An aspartate stands on a helical face of the target, a YlbF family regulator from an unclassified Limosilactobacillus, where lysine and tyrosine side chains of the starting nanobody converge on it. The rest of the site mixes glutamates and many glutamines with nonpolar patches of phenylalanine and methionine.

Target sequence: MVVNIYDTANEMEEQMNKTQEFTALKKAFADMQADPDSMLLFTKFQSKQMELQKKQQTGQQPTQDEIKEMQDLAQQFSAKPLIKNLMEKEQAMDNMLQQLNEIITGPIRNLYNSVMPNPNQDKDQK

Starting nanobody sequence: QVKLQESGGGLVQPGGSLRLSCASSVPLVGLYGMGWYRQAPGKQRELVAGIKGFSLTNYADSVKGRFTISRDDAKNTVFLQMNSLTTEDTAVYYCNAKQREAGEYVYYWGQGTQVTVSS

Predicted complex (target, then binder):
């Protein structure tokens, strides 16, 4: 029997909105957005991380000033309860997504493991 | 591209200790987060410990008080100190890194290092 897996995927998307993990993540974002100081730090941290990420992709190393700036931002970041809470909810969400990926990829992983001697072939979560 | 290489796995007696290392090909300050996962035979991969920023750590309940995650930015390395090991800790341990790109997260994984706790 051939099924349309995308009908199931669309139902999972609808259910995602009702999970405790996603609901907590939404609340954590709303709480942070309502606090200008926390939101400013979050935006600065994200923008700087993206900037450094782009430099790394071109083979450039961060300067000492850039490293110090990120360390200073990380200290301010760690001191904000709303940001700490957001990151905790993001971790819970990441854990759920990882478990879903293991379930979805299981049939393919099992098939390849039954005919191939290479363990740990499923390394990509993208 | 971020490349991660785990090391420090091996055979250890129950009650023993082991320290895993995860070397990153890029400076850690550019990564949104890093962590350790493990997968025992026939089981799903599970989070063991995560670290975001410099000090925001999270642990699975089964390892709290026994395992410690840490980072050394000068060496581009994340560590997992595992104490009071039991046979239930036997698994392949994977290092993980997370970056934020254009509103999405990109995940990078190492190849894994085997930890075997056996008498």
């Amino acid at each position: 029997m051939v099924v349309n897996i995308y009908d199931t995927a669309n139902e999972m998307e609808e259910q995602m909105n009702k999970t405790q993990e996603f609901t907590a993540l939404k609340k954590a974002f709303a709480d942070m957005q309502a606090d200008p100081d926390s939101m400013l730090l979050f935006t600065k941290f994200q923008s700087k991380q993206m900037e450094l990420q782009k430099k790394q992709q071109t083979g450039q190393q961060p300067t000492q000033d850039e490293i110090k700036e990120m360390q200073d931002l990380a200290q301010q970041f760690s001191a904000k309860p709303l940001i700490k809470n957001l990151m905790e909810k993001e971790q819970a969400m990441d854990n759920m997504l990882q478990q879903l990926n293991e379930i979805i990829t299981g049939p393919i992983r099992n098939l390849y493991n039954s005919v191939m001697p290479n363990p740990n072939q499923d390394k990509d979560q993208k | 591209q971020v490349k991660l290489q785990e090391s420090g796995g091996g055979l250890v007696q129950p009650g023993g200790s082991l320290r895993l290392s995860c070397a990153s090909s890029v400076p850690l300050v550019g990564l949104y987060g890093m962590g350790w996962y493990r997968q025992a035979p026939g089981k799903q991969r599970e989070l063991v410990a995560g670290i975001k920023g410099f000090s925001l750590t999270n642990y699975a309940d089964s390892v709290k008080g026994r395992f410690t995650i840490s980072r050394d930015d000068a060496k581009n390395t994340v560590f997992l100190q595992m104490n009071s090991l039991t046979t239930e800790d036997t698994a392949v341990y994977y290092c993980n890194a997370k970056q934020r790109e254009a509103g999405e997260y990109v995940y990078y994984w190492g190849q894994g290092t085997q930890v075997t706790v056996s008498s």

All structures and effects described here come from computational prediction, and none has been measured in a laboratory. Residues are numbered sequentially along each chain, not by an antibody scheme. Each candidate carries one replacement and is compared with the baseline, the best design up to that point.

## Candidate 1: position 52

The first replacement is lysine 52 to isoleucine, in the binder's CDR2. The lysine rests against target Met87 and forms salt bridges with Glu90 and with Asp94, the aspartate introduced above. Predicted binding is essentially unchanged, and the starting design remains the baseline. Isoleucine keeps the Met87 contact but has no charge to pair, which suggests that these salt bridges contribute little net benefit.

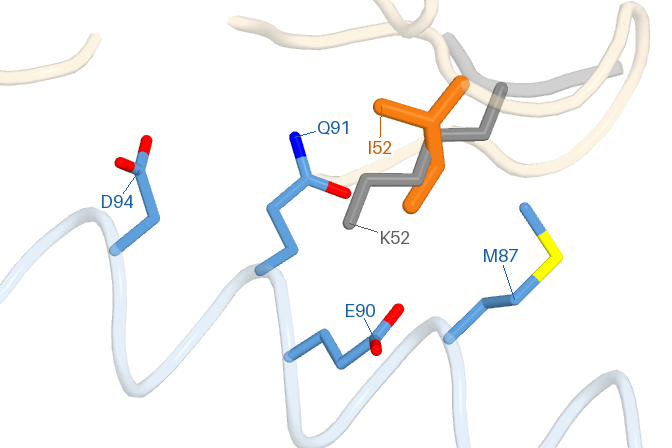
Lysine 52 (old side chain, gray) to isoleucine (new, orange), with target Met87, Glu90, Gln91 and Asp94 in blue. The close-ups each come from a single predicted structure, whose polar contacts are dashed; the description keeps to bonds found in a majority of the models.

## Candidate 2: position 53

Changing glycine 53 to alanine adds a methyl group at a CDR2 position with no lasting target contact. The replacement is expected to help and enters the baseline. Ala53 lies against target Phe45 and Phe77, probably filling a small nonpolar gap beside their rings. Elsewhere, the backbone of binder Val29 gains a hydrogen bond to target Gln49, while binder Arg45 loses its salt bridge with target Glu102.

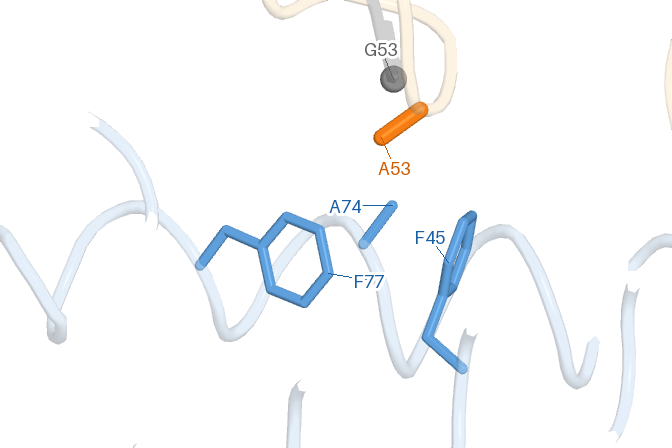
Glycine 53 to alanine, with target Phe45, Ala74 and Phe77.

## Candidate 3: position 107

In CDR3, tyrosine 107 to histidine alters a residue that hydrogen-bonds to target Asp94 and leans on Lys126. Predicted binding is improved, so the histidine is carried forward. It preserves the bond to Asp94 and sits against target Gln98, which also gains a hydrogen bond with binder Tyr37. The smaller polar ring may fit this polar stretch of helix more comfortably.

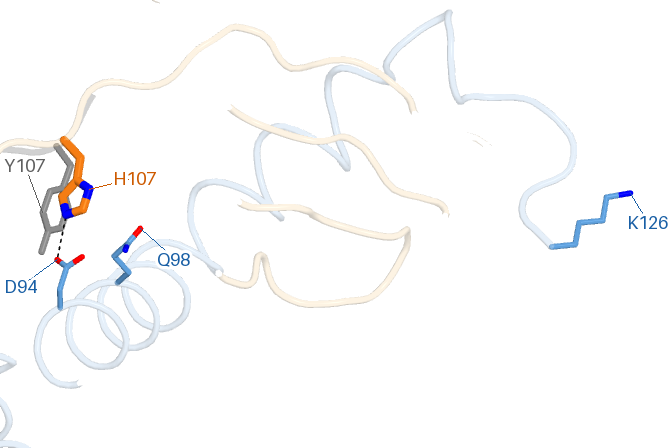
Tyrosine 107 to histidine, with target Asp94, Gln98 and Lys126.

## Candidate 4: position 54

Phenylalanine 54 to valine removes a CDR2 ring that touches target Met70, Gln71 and Ala74. This is expected to hurt, and the baseline keeps phenylalanine. Valine still meets Gln71 and Ala74 but falls short of Met70. In this background, losing that nonpolar contact may outweigh gains elsewhere, including a contact between binder Val29 and target Ile67.

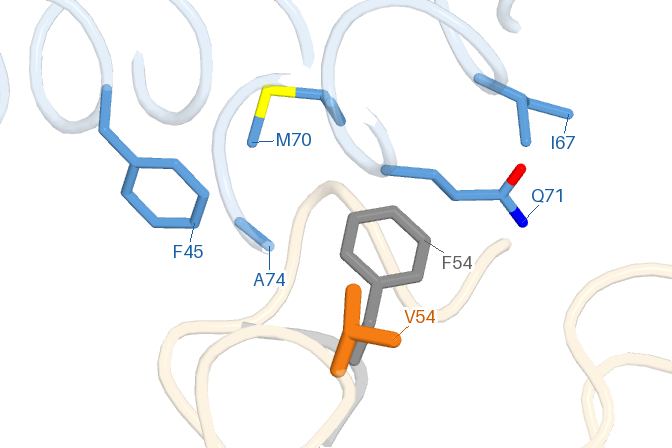
Phenylalanine 54 to valine, with target Phe45, Ile67, Met70, Gln71 and Ala74.

## Candidate 5: position 30

The replacement glycine 30 to serine falls in CDR1, where the glycine only grazes target Gln49, Leu52, Gln53 and Gln56. Predicted binding stays about level, and serine is not adopted. Ser30 contacts Gln56 and hydrogen-bonds through its backbone to Gln49. Binder Leu31 loses its own backbone bond to Gln49, so the gain and loss may simply cancel.

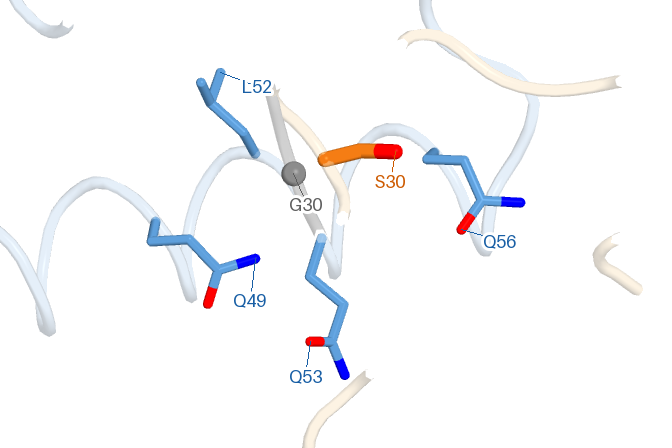
Glycine 30 to serine, with target Gln49, Leu52, Gln53 and Gln56.

## Candidate 6: position 104

Glutamate 104 to leucine removes a charge from a CDR3 position that has no persistent partner on the target. With leucine, predicted binding is improved, and this candidate becomes the baseline. Leu104 merely brushes target Leu97, too little to explain the result. Removing a negative charge from a loop facing target Glu90 and Asp94 may matter, as may adjustments elsewhere. Binder Tyr32 trades its hydrogen bond to target Glu90 for contact with Phe45, binder Val29 reaches target Ile67, and binder Ser55 hydrogen-bonds to target Ser78.

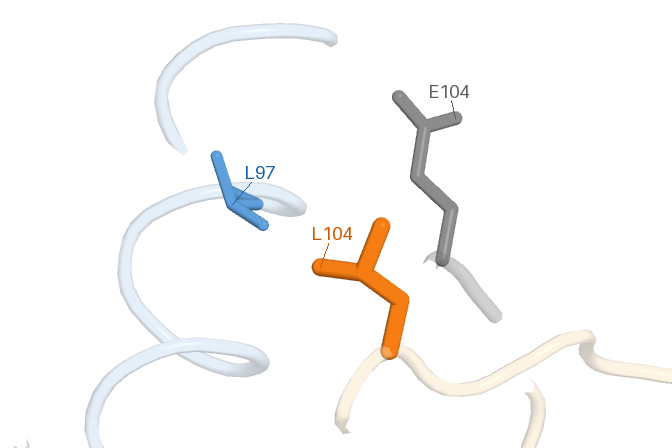
Glutamate 104 to leucine, with target Leu97.

## Candidate 7: position 54

Phenylalanine 54 to valine is now made in the baseline containing Leu104, where the ring touches target Phe45, Met70 and Ala74. Here the replacement is expected to help, and it is retained. Valine contacts target Met70, Gln71 and Ala74, whereas in candidate 4 it misses Met70. The two backgrounds differ only at binder position 104, so that replacement plausibly seats CDR2 such that a short branched side chain suffices. A replacement's predicted effect can thus reverse after a change in another loop.

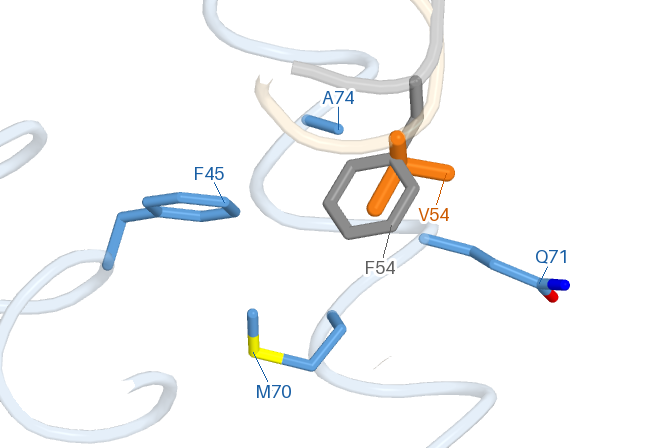
Phenylalanine 54 to valine, with target Phe45, Met70, Gln71 and Ala74.

## Candidate 8: position 105

Tyrosine 105 to glycine removes a CDR3 side chain that lies across target Glu90, Gln91 and Asp94. Predicted binding is greatly reduced, and the tyrosine stays. Glycine makes no sustained contact, and binder Arg100 also parts from target Phe42. Loss of the ring's broad surface is the likely cause, perhaps compounded by a more flexible loop.

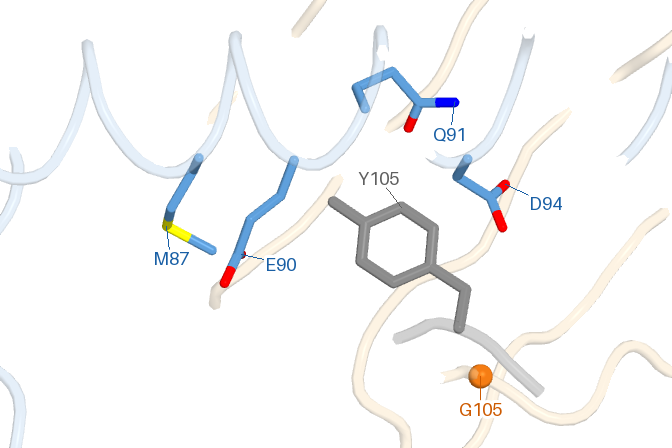
Tyrosine 105 to glycine, with target Met87, Glu90, Gln91 and Asp94.

## Candidate 9: position 105

Tyrosine 105 to phenylalanine takes the hydroxyl from the same side chain over target Glu90, Gln91 and Asp94. The change is expected to hurt and is set aside. The ring still covers Glu90 and Asp94, but both it and binder Leu47 lose touch with Gln91. The hydroxyl appears to add reach and polarity suited to this surface.

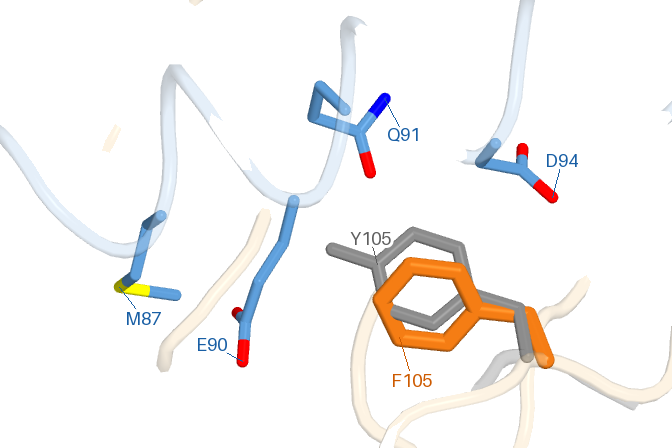
Tyrosine 105 to phenylalanine, with target Met87, Glu90, Gln91 and Asp94.

## Candidate 10: position 56

In CDR2, leucine 56 to alanine shortens a side chain nestled among target Phe77, Lys84 and Met87. Predicted binding is reduced, leaving the baseline as it is. Alanine holds no steady contact, the nanobody shifts on the target, and binder Leu47 and Lys52 lose their interactions with target Gln91. Leucine's nonpolar bulk probably helps to fix the binder's orientation.

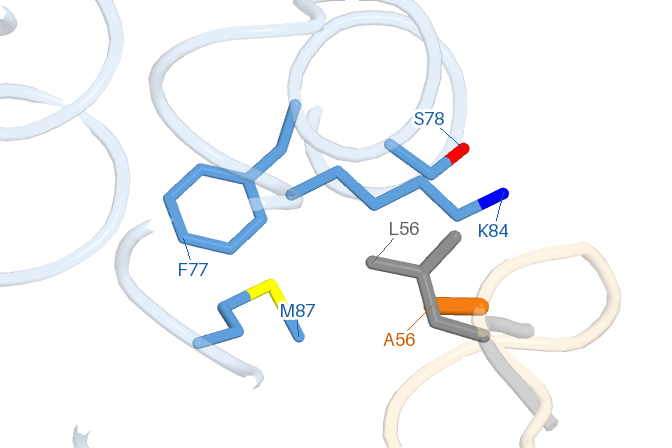
Leucine 56 to alanine, with target Phe77, Ser78, Lys84 and Met87.

## Candidate 11: position 30

Glycine 30 to valine alters a residue whose backbone, in the current baseline, hydrogen-bonds to target Gln49. No appreciable change in binding is predicted, and glycine remains. Valine gives up that bond and rests on target Gln53 and Gln56, while binder Val29 loses contact with target Pro62. The exchange appears roughly even.

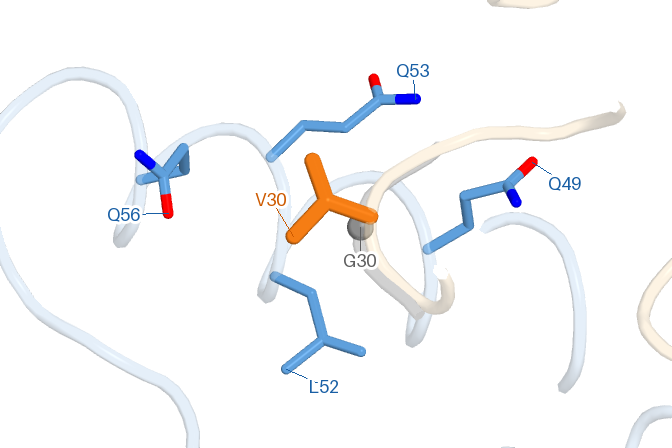
Glycine 30 to valine, with target Gln49, Leu52, Gln53 and Gln56.

## Candidate 12: position 29

Valine 29 to isoleucine enlarges a CDR1 side chain in contact with target Leu52, Pro62 and Ile67. It is expected neither to help nor to hurt, and is not kept. Isoleucine retains Pro62 and Ile67 and exchanges Leu52 for target Met70, which binder Val54 ceases to touch. Nonpolar contact seems to be redistributed rather than increased.

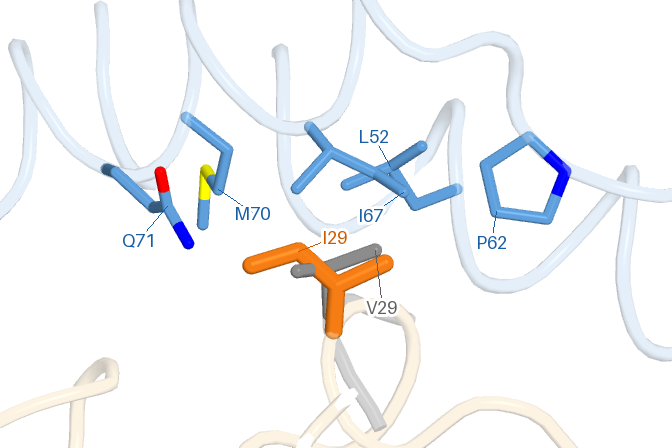
Valine 29 to isoleucine, with target Leu52, Pro62, Ile67, Met70 and Gln71.

## Candidate 13: position 30

Glycine 30 to isoleucine puts a larger side chain where the binder's backbone bonds to target Gln49. Predicted binding is much the same, so the baseline stands. Ile30 meets target Leu52 and Gln56, and its backbone bond moves to Gln53. Binder Val29 loses target Leu52 and Pro62, suggesting that one residue gains at its neighbour's expense.

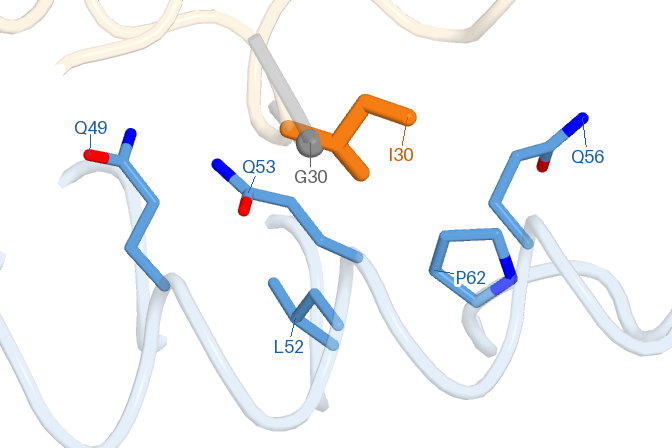
Glycine 30 to isoleucine, with target Gln49, Leu52, Gln53, Gln56 and Pro62.

## Candidate 14: position 105

Tyrosine 105 to aspartate exchanges the ring on target Glu90, Gln91 and Asp94 for a short acidic group. Predicted binding is reduced, and the candidate is dropped. Aspartate touches only Asp94, bringing like charges together. Repulsion and the smaller contact surface probably both contribute.

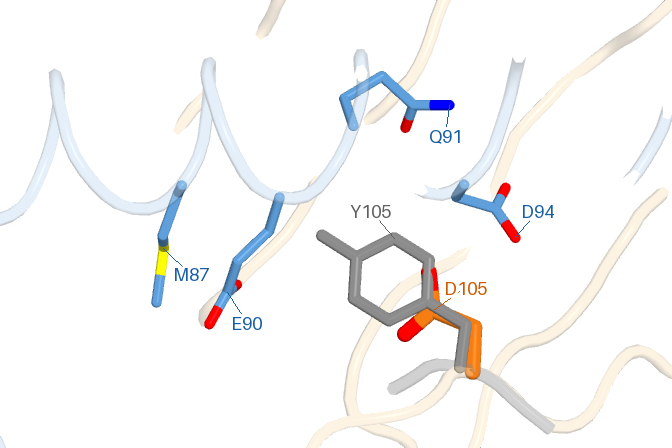
Tyrosine 105 to aspartate, with target Met87, Glu90, Gln91 and Asp94.

## Candidate 15: position 56

Leucine 56 to asparagine places an amide of similar size where the leucine meets target Phe77, Lys84 and Met87. This replacement is expected to hurt, and leucine is retained. Asparagine only skims target Ser78 and Met87, and binder Ala53 loses contact with target Phe45. Together with the alanine result, this suggests that the position needs both bulk and nonpolar character.

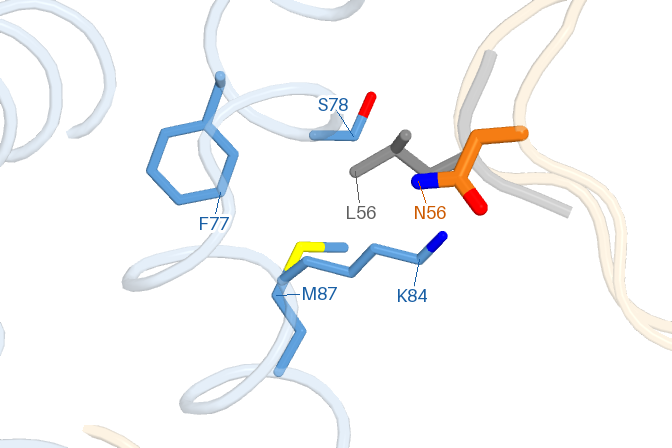
Leucine 56 to asparagine, with target Phe77, Ser78, Lys84 and Met87.

## The resulting design

The best design overall is candidate 7, which combines glycine 53 to alanine, phenylalanine 54 to valine, glutamate 104 to leucine and tyrosine 107 to histidine. Its predicted binding is greatly improved over the start, and its interface is modelled with confidence.

Final sequence: QVKLQESGGGLVQPGGSLRLSCASSVPLVGLYGMGWYRQAPGKQRELVAGIKAVSLTNYADSVKGRFTISRDDAKNTVFLQMNSLTTEDTAVYYCNAKQREAGLYVHYWGQGTQVTVSS

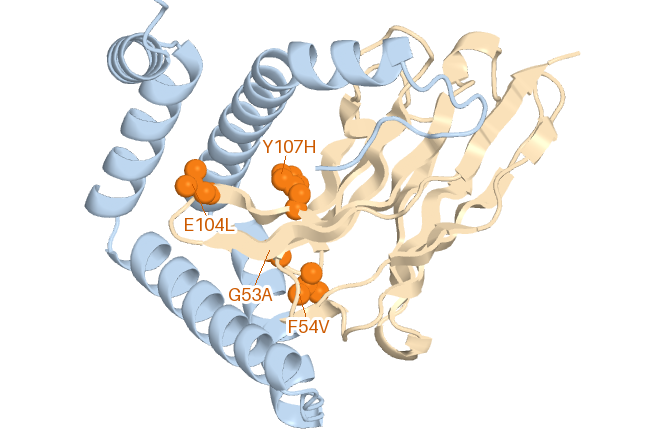
The whole final complex, with the target in pale blue, the binder in pale orange and the side chains that differ from the start as orange spheres.

Against this target, the predictions favor nonpolar CDR2 side chains of well-matched size: alanine at 53 against target Phe45 and Phe77, and leucine at 56 against Phe77, Lys84 and Met87. Valine at binder position 54, beside target Met70 and Ala74, is favored only once Leu104 is present.

On the polar helix around target Asp94, they favor tyrosine at binder position 105, a hydrogen-bonding histidine at 107 and leucine over glutamate at 104. Binder Arg100 also pairs with target Glu90 in the final model, although no replacement tests it. Binder positions 29 and 30 accept extra bulk without predicted benefit, and the salt bridges of Lys52 appear dispensable in the starting design. The changes to avoid, by these predictions, are a small or polar residue at binder position 56 and, at 105, loss of the ring or its hydroxyl or introduction of a negative charge.